The target is NADH-quinone oxidoreductase subunit C from unclassified Bacillota: MSEERNTEHMEEQGAPKAAAPSPAQQQLVDDLRAALPGLEPAVRSDGWVELNVPRERWLDVAQTLRDDPRLGFDYLSMVSAVDYMEKGFQVVYHLLALLANKKLVVKVDAPERDNPVVPSVVSIWPTANFHEREAWDLMGVRFEGHPNLKRILMREDWVGHPLRKDYVDERPPRERVTRETYYEDLRRSRER

The starting design is a 63-residue minibinder: SDEEDIEELFIEHGRFIKRAKKRSPDIYKEALEDFKYMFENAPGFDNGGMSIEELVEYFASLR

A model of the two together, with the target as the first chain:
Amino acid sequence: MSEERNTEHMEEQGAPKAAAPSPAQQQLVDDLRAALPGLEPAVRSDGWVELNVPRERWLDVAQTLRDDPRLGFDYLSMVSAVDYMEKGFQVVYHLLALLANKKLVVKVDAPERDNPVVPSVVSIWPTANFHEREAWDLMGVRFEGHPNLKRILMREDWVGHPLRKDYVDERPPRERVTRETYYEDLRRSRER
Amino acid sequence: SDEEDIEELFIEHGRFIKRAKKRSPDIYKEALEDFKYMFENAPGFDNGGMSIEELVEYFASLR
């Protein structure tokens, strides 16, 4: 009896993310459906709204995500790529809408393993410039239309090569900059 | 240059995070987590003894 009461109390105070979507999450799903016909947004068990977009539609969808007044995703905070081996790659985007107080994960598949490609969204969110170069360097996903995708030499040196199968075996996560070097870089950046 | 591009990236993120801190705890949290991930994985960088919040303030103040 007491354990059931405690569990019921905790569930009421902190409803599990796997329960029903919040009104804000449901509103975002409804707005995405209205603005983006043919796509199926979904609420994840962790509470994020997720949208899978065919790569052929991604640039147009990205423009709508930024420009539609109900959406207003004005900020791209992260781009990463996931290696699914024989199934190819998936590029994952974190999008934020500050005024609308919304967050969205977009996933775009590049199902080929040789020469995977998705459209660049640098023309929509400028932060994509570096993020796309990093994903190209680390995973070998090309971003069509990127103004300078050719190479990040430092990326190649740190990651080794974009080894699609055993990428993690060689790579220490980070450890090249000392605290002294970091402070000198910060000081130089400020004085420009 | 690549260093200038990386700095501009962190400046843009820092400015956004500062705006988010004033308006939305949820957006602030997510943007800050993404900033931390990017910074910790940037080649050749460590935090120099600064917290993530201090790094945000540092980059947001650059022009």

The site has a strand region, including target Tyr75, Ser77, Met78, His94 and Leu96, and a helical region, including target Thr127, Phe130, His131 and Arg133. The binder's first helix reaches across both, while its second lies over the strands. Among the residues discussed, those numbered 48 or higher belong to the target and the rest to the binder. Every effect described rests on an assessment of a predicted interface, so structures and outcomes alike are computed, not measured.

## Mutant 1: I6L/L9H

The double replacement I6L/L9H, in the first helix, is computed to be favorable relative to the start. Ile6 touches target Phe130, whereas Leu6 also reaches Ile152, Tyr182 and Tyr183. His9 keeps the contacts of Leu9 with Phe130 and His131 but leaves Thr127. The binder shifts, and its Arg19 gains a salt bridge to Asp74. Broader hydrophobic packing may explain the gain, although the replacements are not tested separately. Both are carried forward in the running best.

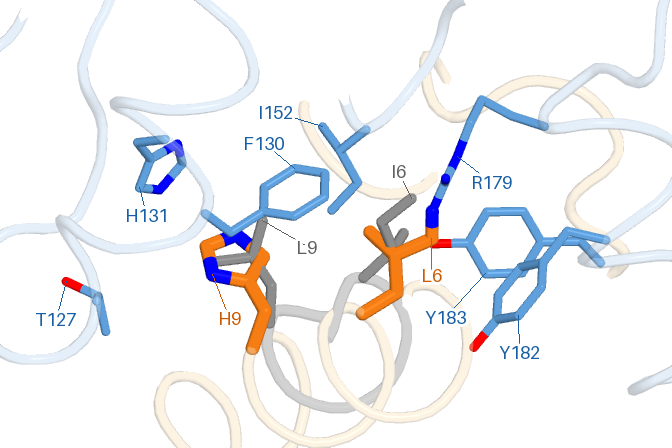
I6L/L9H near target Phe130, His131, Ile152 and Tyr182, with old side chains gray, new ones orange and target residues blue. The close-ups each come from a single predicted structure, whose polar contacts are dashed; the text counts only contacts that most of the models share.

## Mutant 2: E30D/D34T

E30D/D34T, in the second helix, is strongly disfavored by the calculation. The shorter Asp30 preserves the salt bridge to target Lys103 but no longer reaches Leu96. Thr34 still lies against Ser77 and Met78, without the hydrogen bond that Asp34 makes to Ser77. Either loss could matter, as could the accompanying movement of the binder.

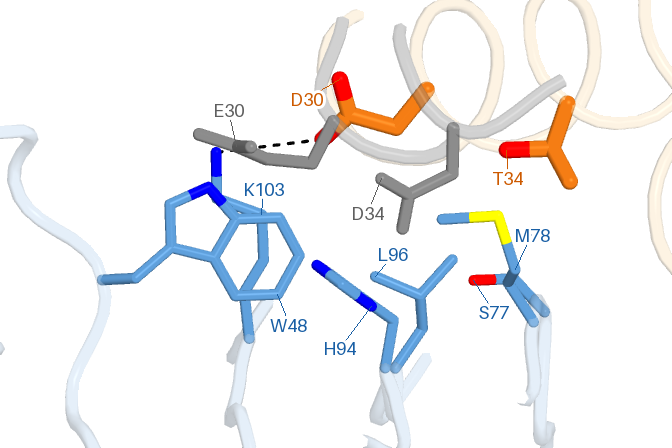
E30D/D34T beside target Ser77, Met78, Leu96 and Lys103.

## Mutant 3: A42Y

The loop replacement A42Y is predicted to be deleterious. Ala42 touches target Tyr183, while Tyr42 instead meets Phe130 and Ile152 and hydrogen-bonds to Glu134. Elsewhere, binder Asp5 loses its salt bridge to Arg133 and Asp2 leaves Ile152. The large ring may win its contacts at the expense of those made by the start of the first helix.

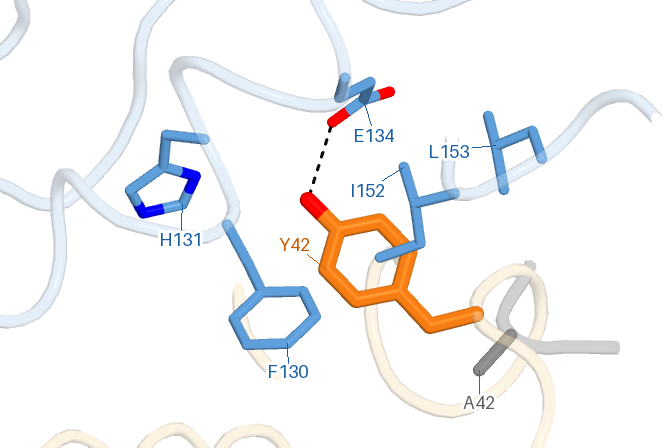
A42Y near target Phe130, Glu134 and Ile152, with the old binder superimposed on the new pose.

## Mutant 4: D34E

Lengthening an acid in the second helix, D34E, is expected to hurt. Glu34 retains the hydrogen bond to target Ser77 and adds one to His94. However, binder Arg19 loses Asp74 and Leu98, and Tyr37 comes away from Met78. Accommodating the longer side chain appears to cost more than the added bond returns.

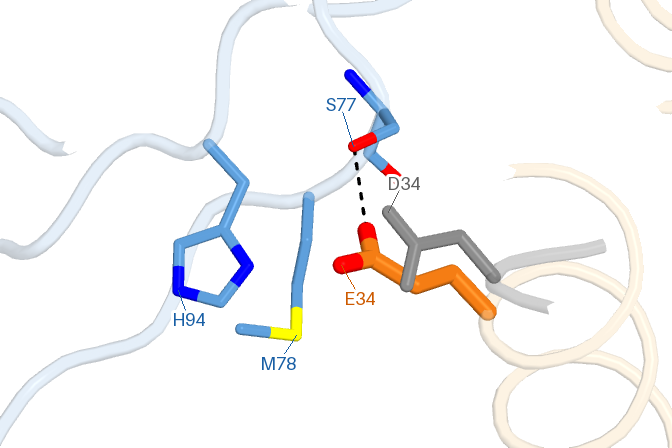
D34E facing target Ser77, Met78 and His94.

## Mutant 5: R23I/D34E

R23I/D34E is computed to be highly unfavorable. In the running best, Arg23 at the end of the first helix rests on target Leu98, and Asp34 bonds to Ser77. The mutant cannot be placed reliably on the target, so its contacts are unknown. Since D34E alone does less harm, the short, branched Ile23 probably adds to the damage.

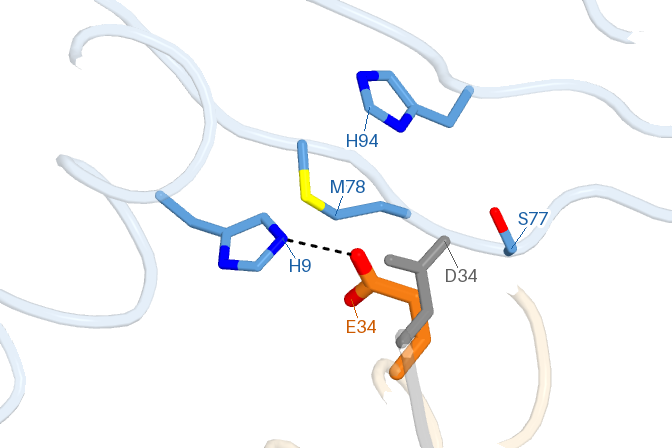
The D34E replacement near target Ser77, Met78 and His94.

## Mutant 6: E30M/N47E

E30M/N47E is predicted to be neutral and is not kept. Met30 lies against target Leu96 and Lys103, as Glu30 does, but cannot form the salt bridge. Loop position 47 has no stable target contact in either form. This suggests that reach and packing at position 30 can make up for a missing charge.

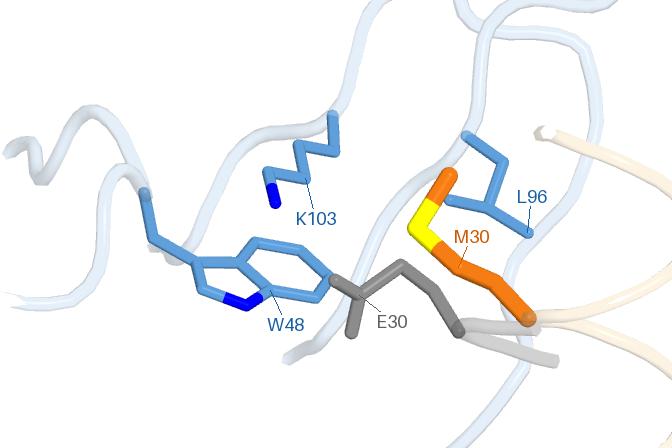
E30M beside target Trp48, Leu96 and Lys103.

## Mutant 7: D34H/M38N

D34H/M38N, in the second helix, is strongly favored by the calculation and becomes the running best. His34 keeps the hydrogen bond to target Ser77 and the contact with Met78, and it also meets Trp48 and His94. Where Met38 only grazes His131, Asn38 hydrogen-bonds to the backbone of Ser77, and the binder settles differently. Histidine offers both a flat ring and polar nitrogens, which plausibly suits this partly aromatic patch, but the credit belongs to the pair.

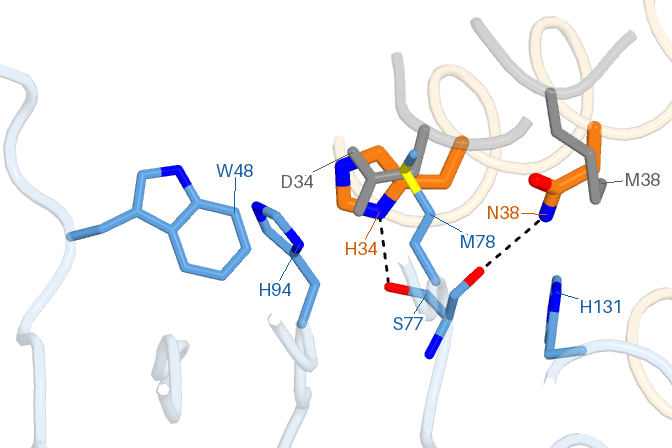
D34H/M38N among target Trp48, Ser77, Met78, His94 and His131.

## Mutant 8: D5L

For D5L, early in the first helix, the calculation shows essentially no change, and Asp5 stays. Its salt bridge to target Arg133 gives way in the mutant to leucine packing against Asn129, Phe130 and Arg133. The two kinds of interaction seem about equally useful here.

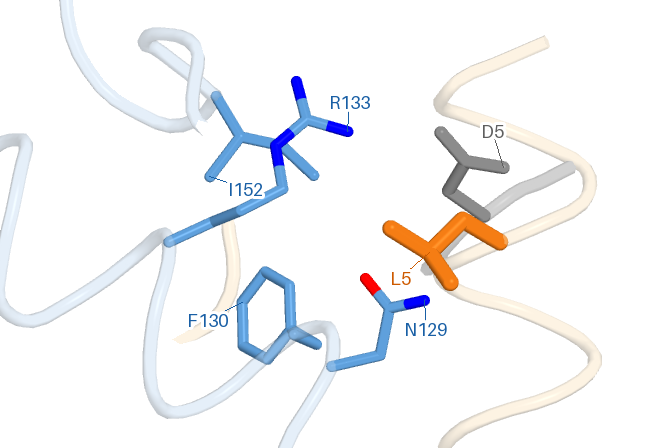
D5L next to target Asn129, Phe130 and Arg133.

## Mutant 9: S24R/D26W

S24R/D26W, at the turn into the second helix, is expected to hurt badly. Ser24 hydrogen-bonds to target Asn101, whereas Arg24 bonds to the backbone of Leu98 and Leu99. Asp26 scarcely reaches Asn101, while Trp26 spreads over Asn101, Lys102 and Lys103. The binder moves, and both Arg23 and Ile27 lose Leu98. The added bulk may pry existing packing away from this target loop.

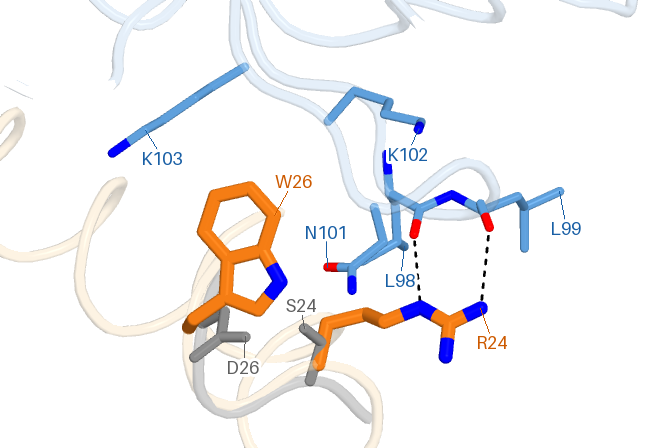
S24R/D26W near target Leu98, Leu99, Asn101 and Lys103, with the old binder superimposed on the new pose.

## Mutant 10: H13F/K22E

The first-helix pair H13F/K22E is predicted to be severely deleterious. His13 hydrogen-bonds to target Tyr75 and His131, joining the two regions of the site. Phe13 has no polar side-chain atoms and merely brushes Tyr75 in a shifted complex. Position 22 makes no lasting contact before or after, so losing the histidine is the likelier cause, though the charge reversal cannot be excluded.

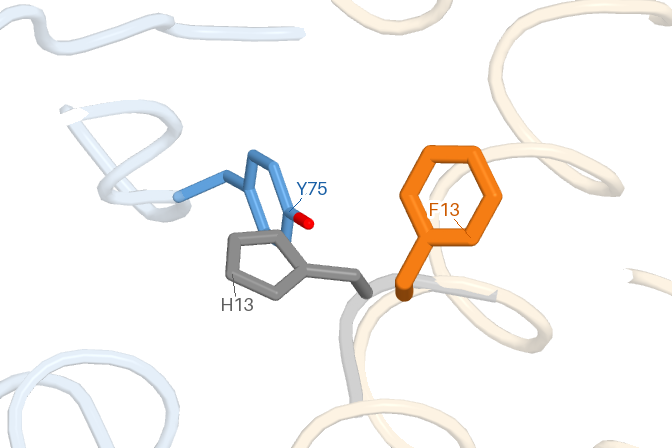
H13F beside target Tyr75, with the old binder superimposed on the new pose.

## Mutant 11: E40Q/N41R

E40Q/N41R, at the end of the second helix, is expected neither to help nor to hurt. Position 40 stays free of the target, while Arg41 forms a salt bridge to Glu134 where Asn41 has no regular partner. The binder also shifts. The cost of removing water from the charges may cancel their attraction, and the running best is unchanged.

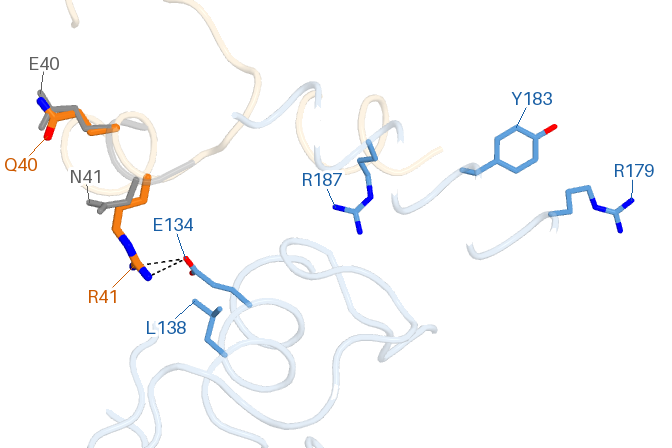
E40Q/N41R near target Glu134, Leu138 and Arg179.

## Mutant 12: N38H

N38H is disfavored by the calculation. Like Asn38, His38 bonds to the backbone of target Ser77, and it adds contacts with Met78 and His131. The contacts alone do not explain the result, although the binder does move with the larger side chain.

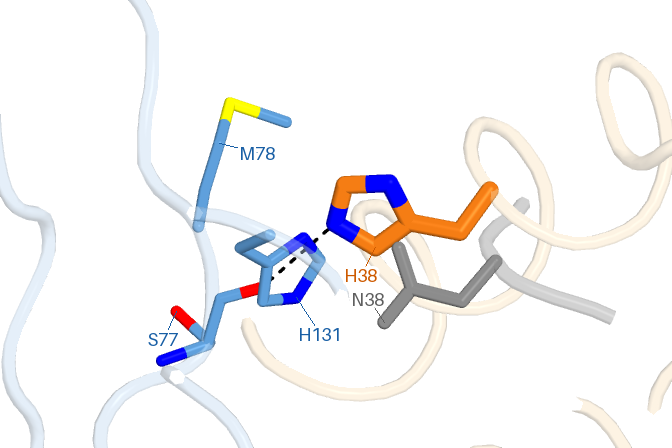
N38H alongside target Ser77, Met78 and His131.

## Mutant 13: H9R/E12L

H9R/E12L is computed to be very unfavorable. In the running best, His9 sits against target Thr127, Phe130 and His131, and Glu12, a helical turn away, against Pro126 and Thr127. No trustworthy arrangement emerges for the new complex, and this mutant alone cannot show which replacement is responsible.

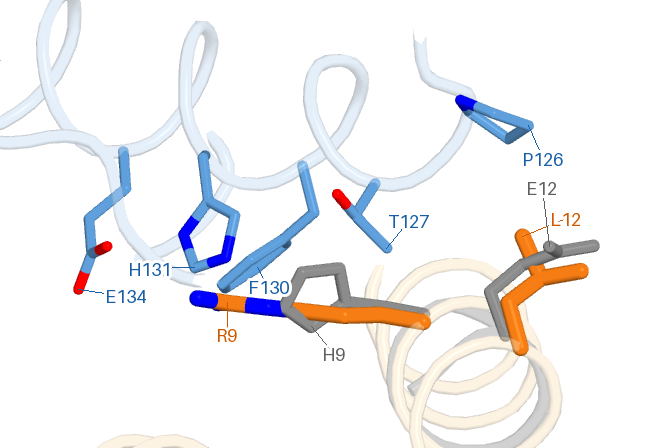
H9R/E12L near target Pro126, Thr127, Phe130 and His131, with the mutant superimposed on the earlier design's pose.

## Mutant 14: H9N/H34Y

Changing both interface helices with H9N/H34Y is predicted to be deleterious. The smaller Asn9 keeps target Phe130 but gives up Thr127 and His131. Tyr34 has the same neighbors as His34, but its hydrogen bond goes to His94 instead of Ser77, and the binder shifts. Thinner packing, the redirected bond or both may be responsible.

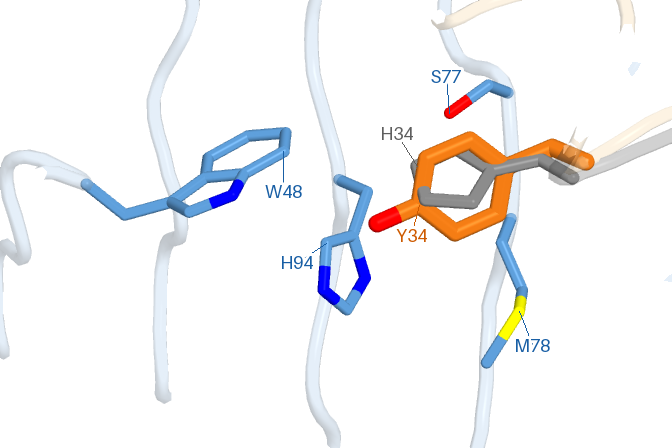
H34Y among target Trp48, Ser77, Met78 and His94.

## Mutant 15: H13Y

The single replacement H13Y is heavily disfavored by the calculation. Tyr13 touches target Tyr75 and His131 but hydrogen-bonds to neither, finding the backbone of Ser77 instead. The binder is displaced, with Glu12 losing Pro126 and Glu30 losing Leu96. Together with the Phe13 mutant, this suggests that the position needs the size and nitrogen placement of histidine, beyond simply an aromatic ring.

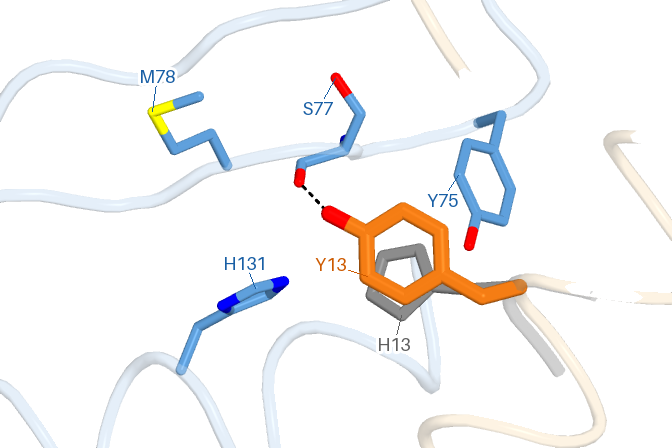
H13Y near target Tyr75, Ser77 and His131, with the old binder superimposed on the new pose.

## Mutant 16: E12L

On its own, E12L is expected to help, and it joins the running best. Leu12 contacts the same target residues as Glu12, Pro126 and Thr127. A nonpolar side chain probably matches the proline ring and threonine methyl better than a carboxylate does. The result also points to Arg9, alone or in combination, as the problem in H9R/E12L.

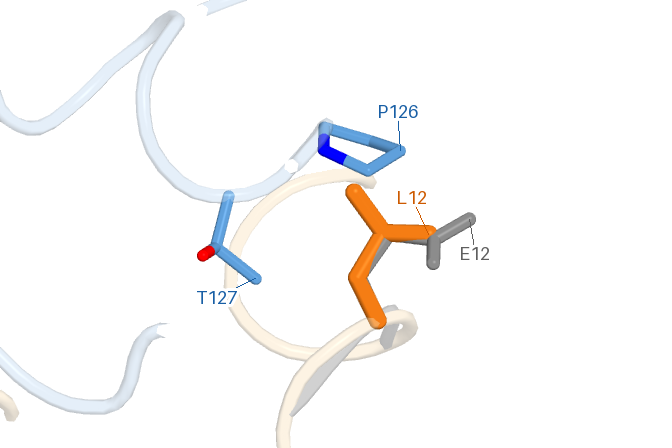
E12L against target Pro126 and Thr127, with the old binder superimposed on the new pose.

## Mutant 17: A31F

A31F, in the second helix, is computed to be strongly unfavorable. Ala31 sits just within reach of target Tyr75 and Leu96. Phe31 presses against both, as well as Trp48, Ser77, Leu95 and Lys103. Meanwhile binder Arg23 and Ile27 lose Leu98, and Glu30 loses Leu96. The ring seems to act as a wedge where a methyl group lets the helix lie close.

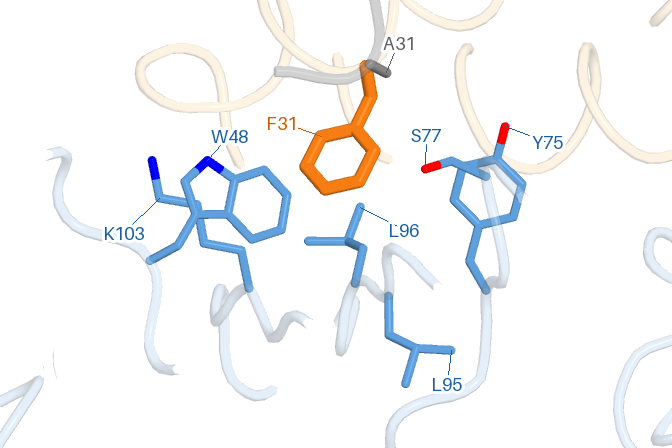
A31F among target Trp48, Tyr75, Ser77, Leu96 and Lys103.

## The overall best design

The best design carries I6L/L9H/E12L/D34H/M38N, has a confidently predicted interface and is computed to be far more favorable than the start: SDEEDLEEHFILHGRFIKRAKKRSPDIYKEALEHFKYNFENAPGFDNGGMSIEELVEYFASLR

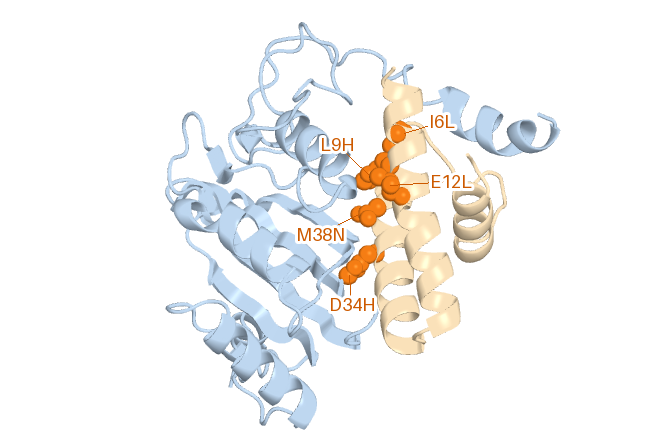
The final complex, with the target pale blue, the binder pale orange and side chains that differ from the start as orange spheres.

## What this target wants

Against the target's helical region, the predictions favor leucines at binder positions 6 and 12, covering Phe130 and Pro126, with His9 between them. At the center they favor His13, which links Tyr75 to His131 through hydrogen bonds. Over the strands they favor His34 together with Asn38, both bonded to Ser77, a small residue at position 31, and a side chain at position 30 long enough to reach Leu96. Binder Phe16, Arg19, Arg23 and Ile27 gather around target Leu98, and mutants that loosen this cluster fare worse.

The salt bridges at positions 5 and 30 appear exchangeable for nonpolar packing. The predictions disfavor larger rings at position 13, glutamate at 34, histidine at 38, bulky aromatics at 31 and 42, the Arg24 and Trp26 pair, and probably arginine at 9. Overall, they favor side chains that fit their own patch while leaving the rest of the interface seated.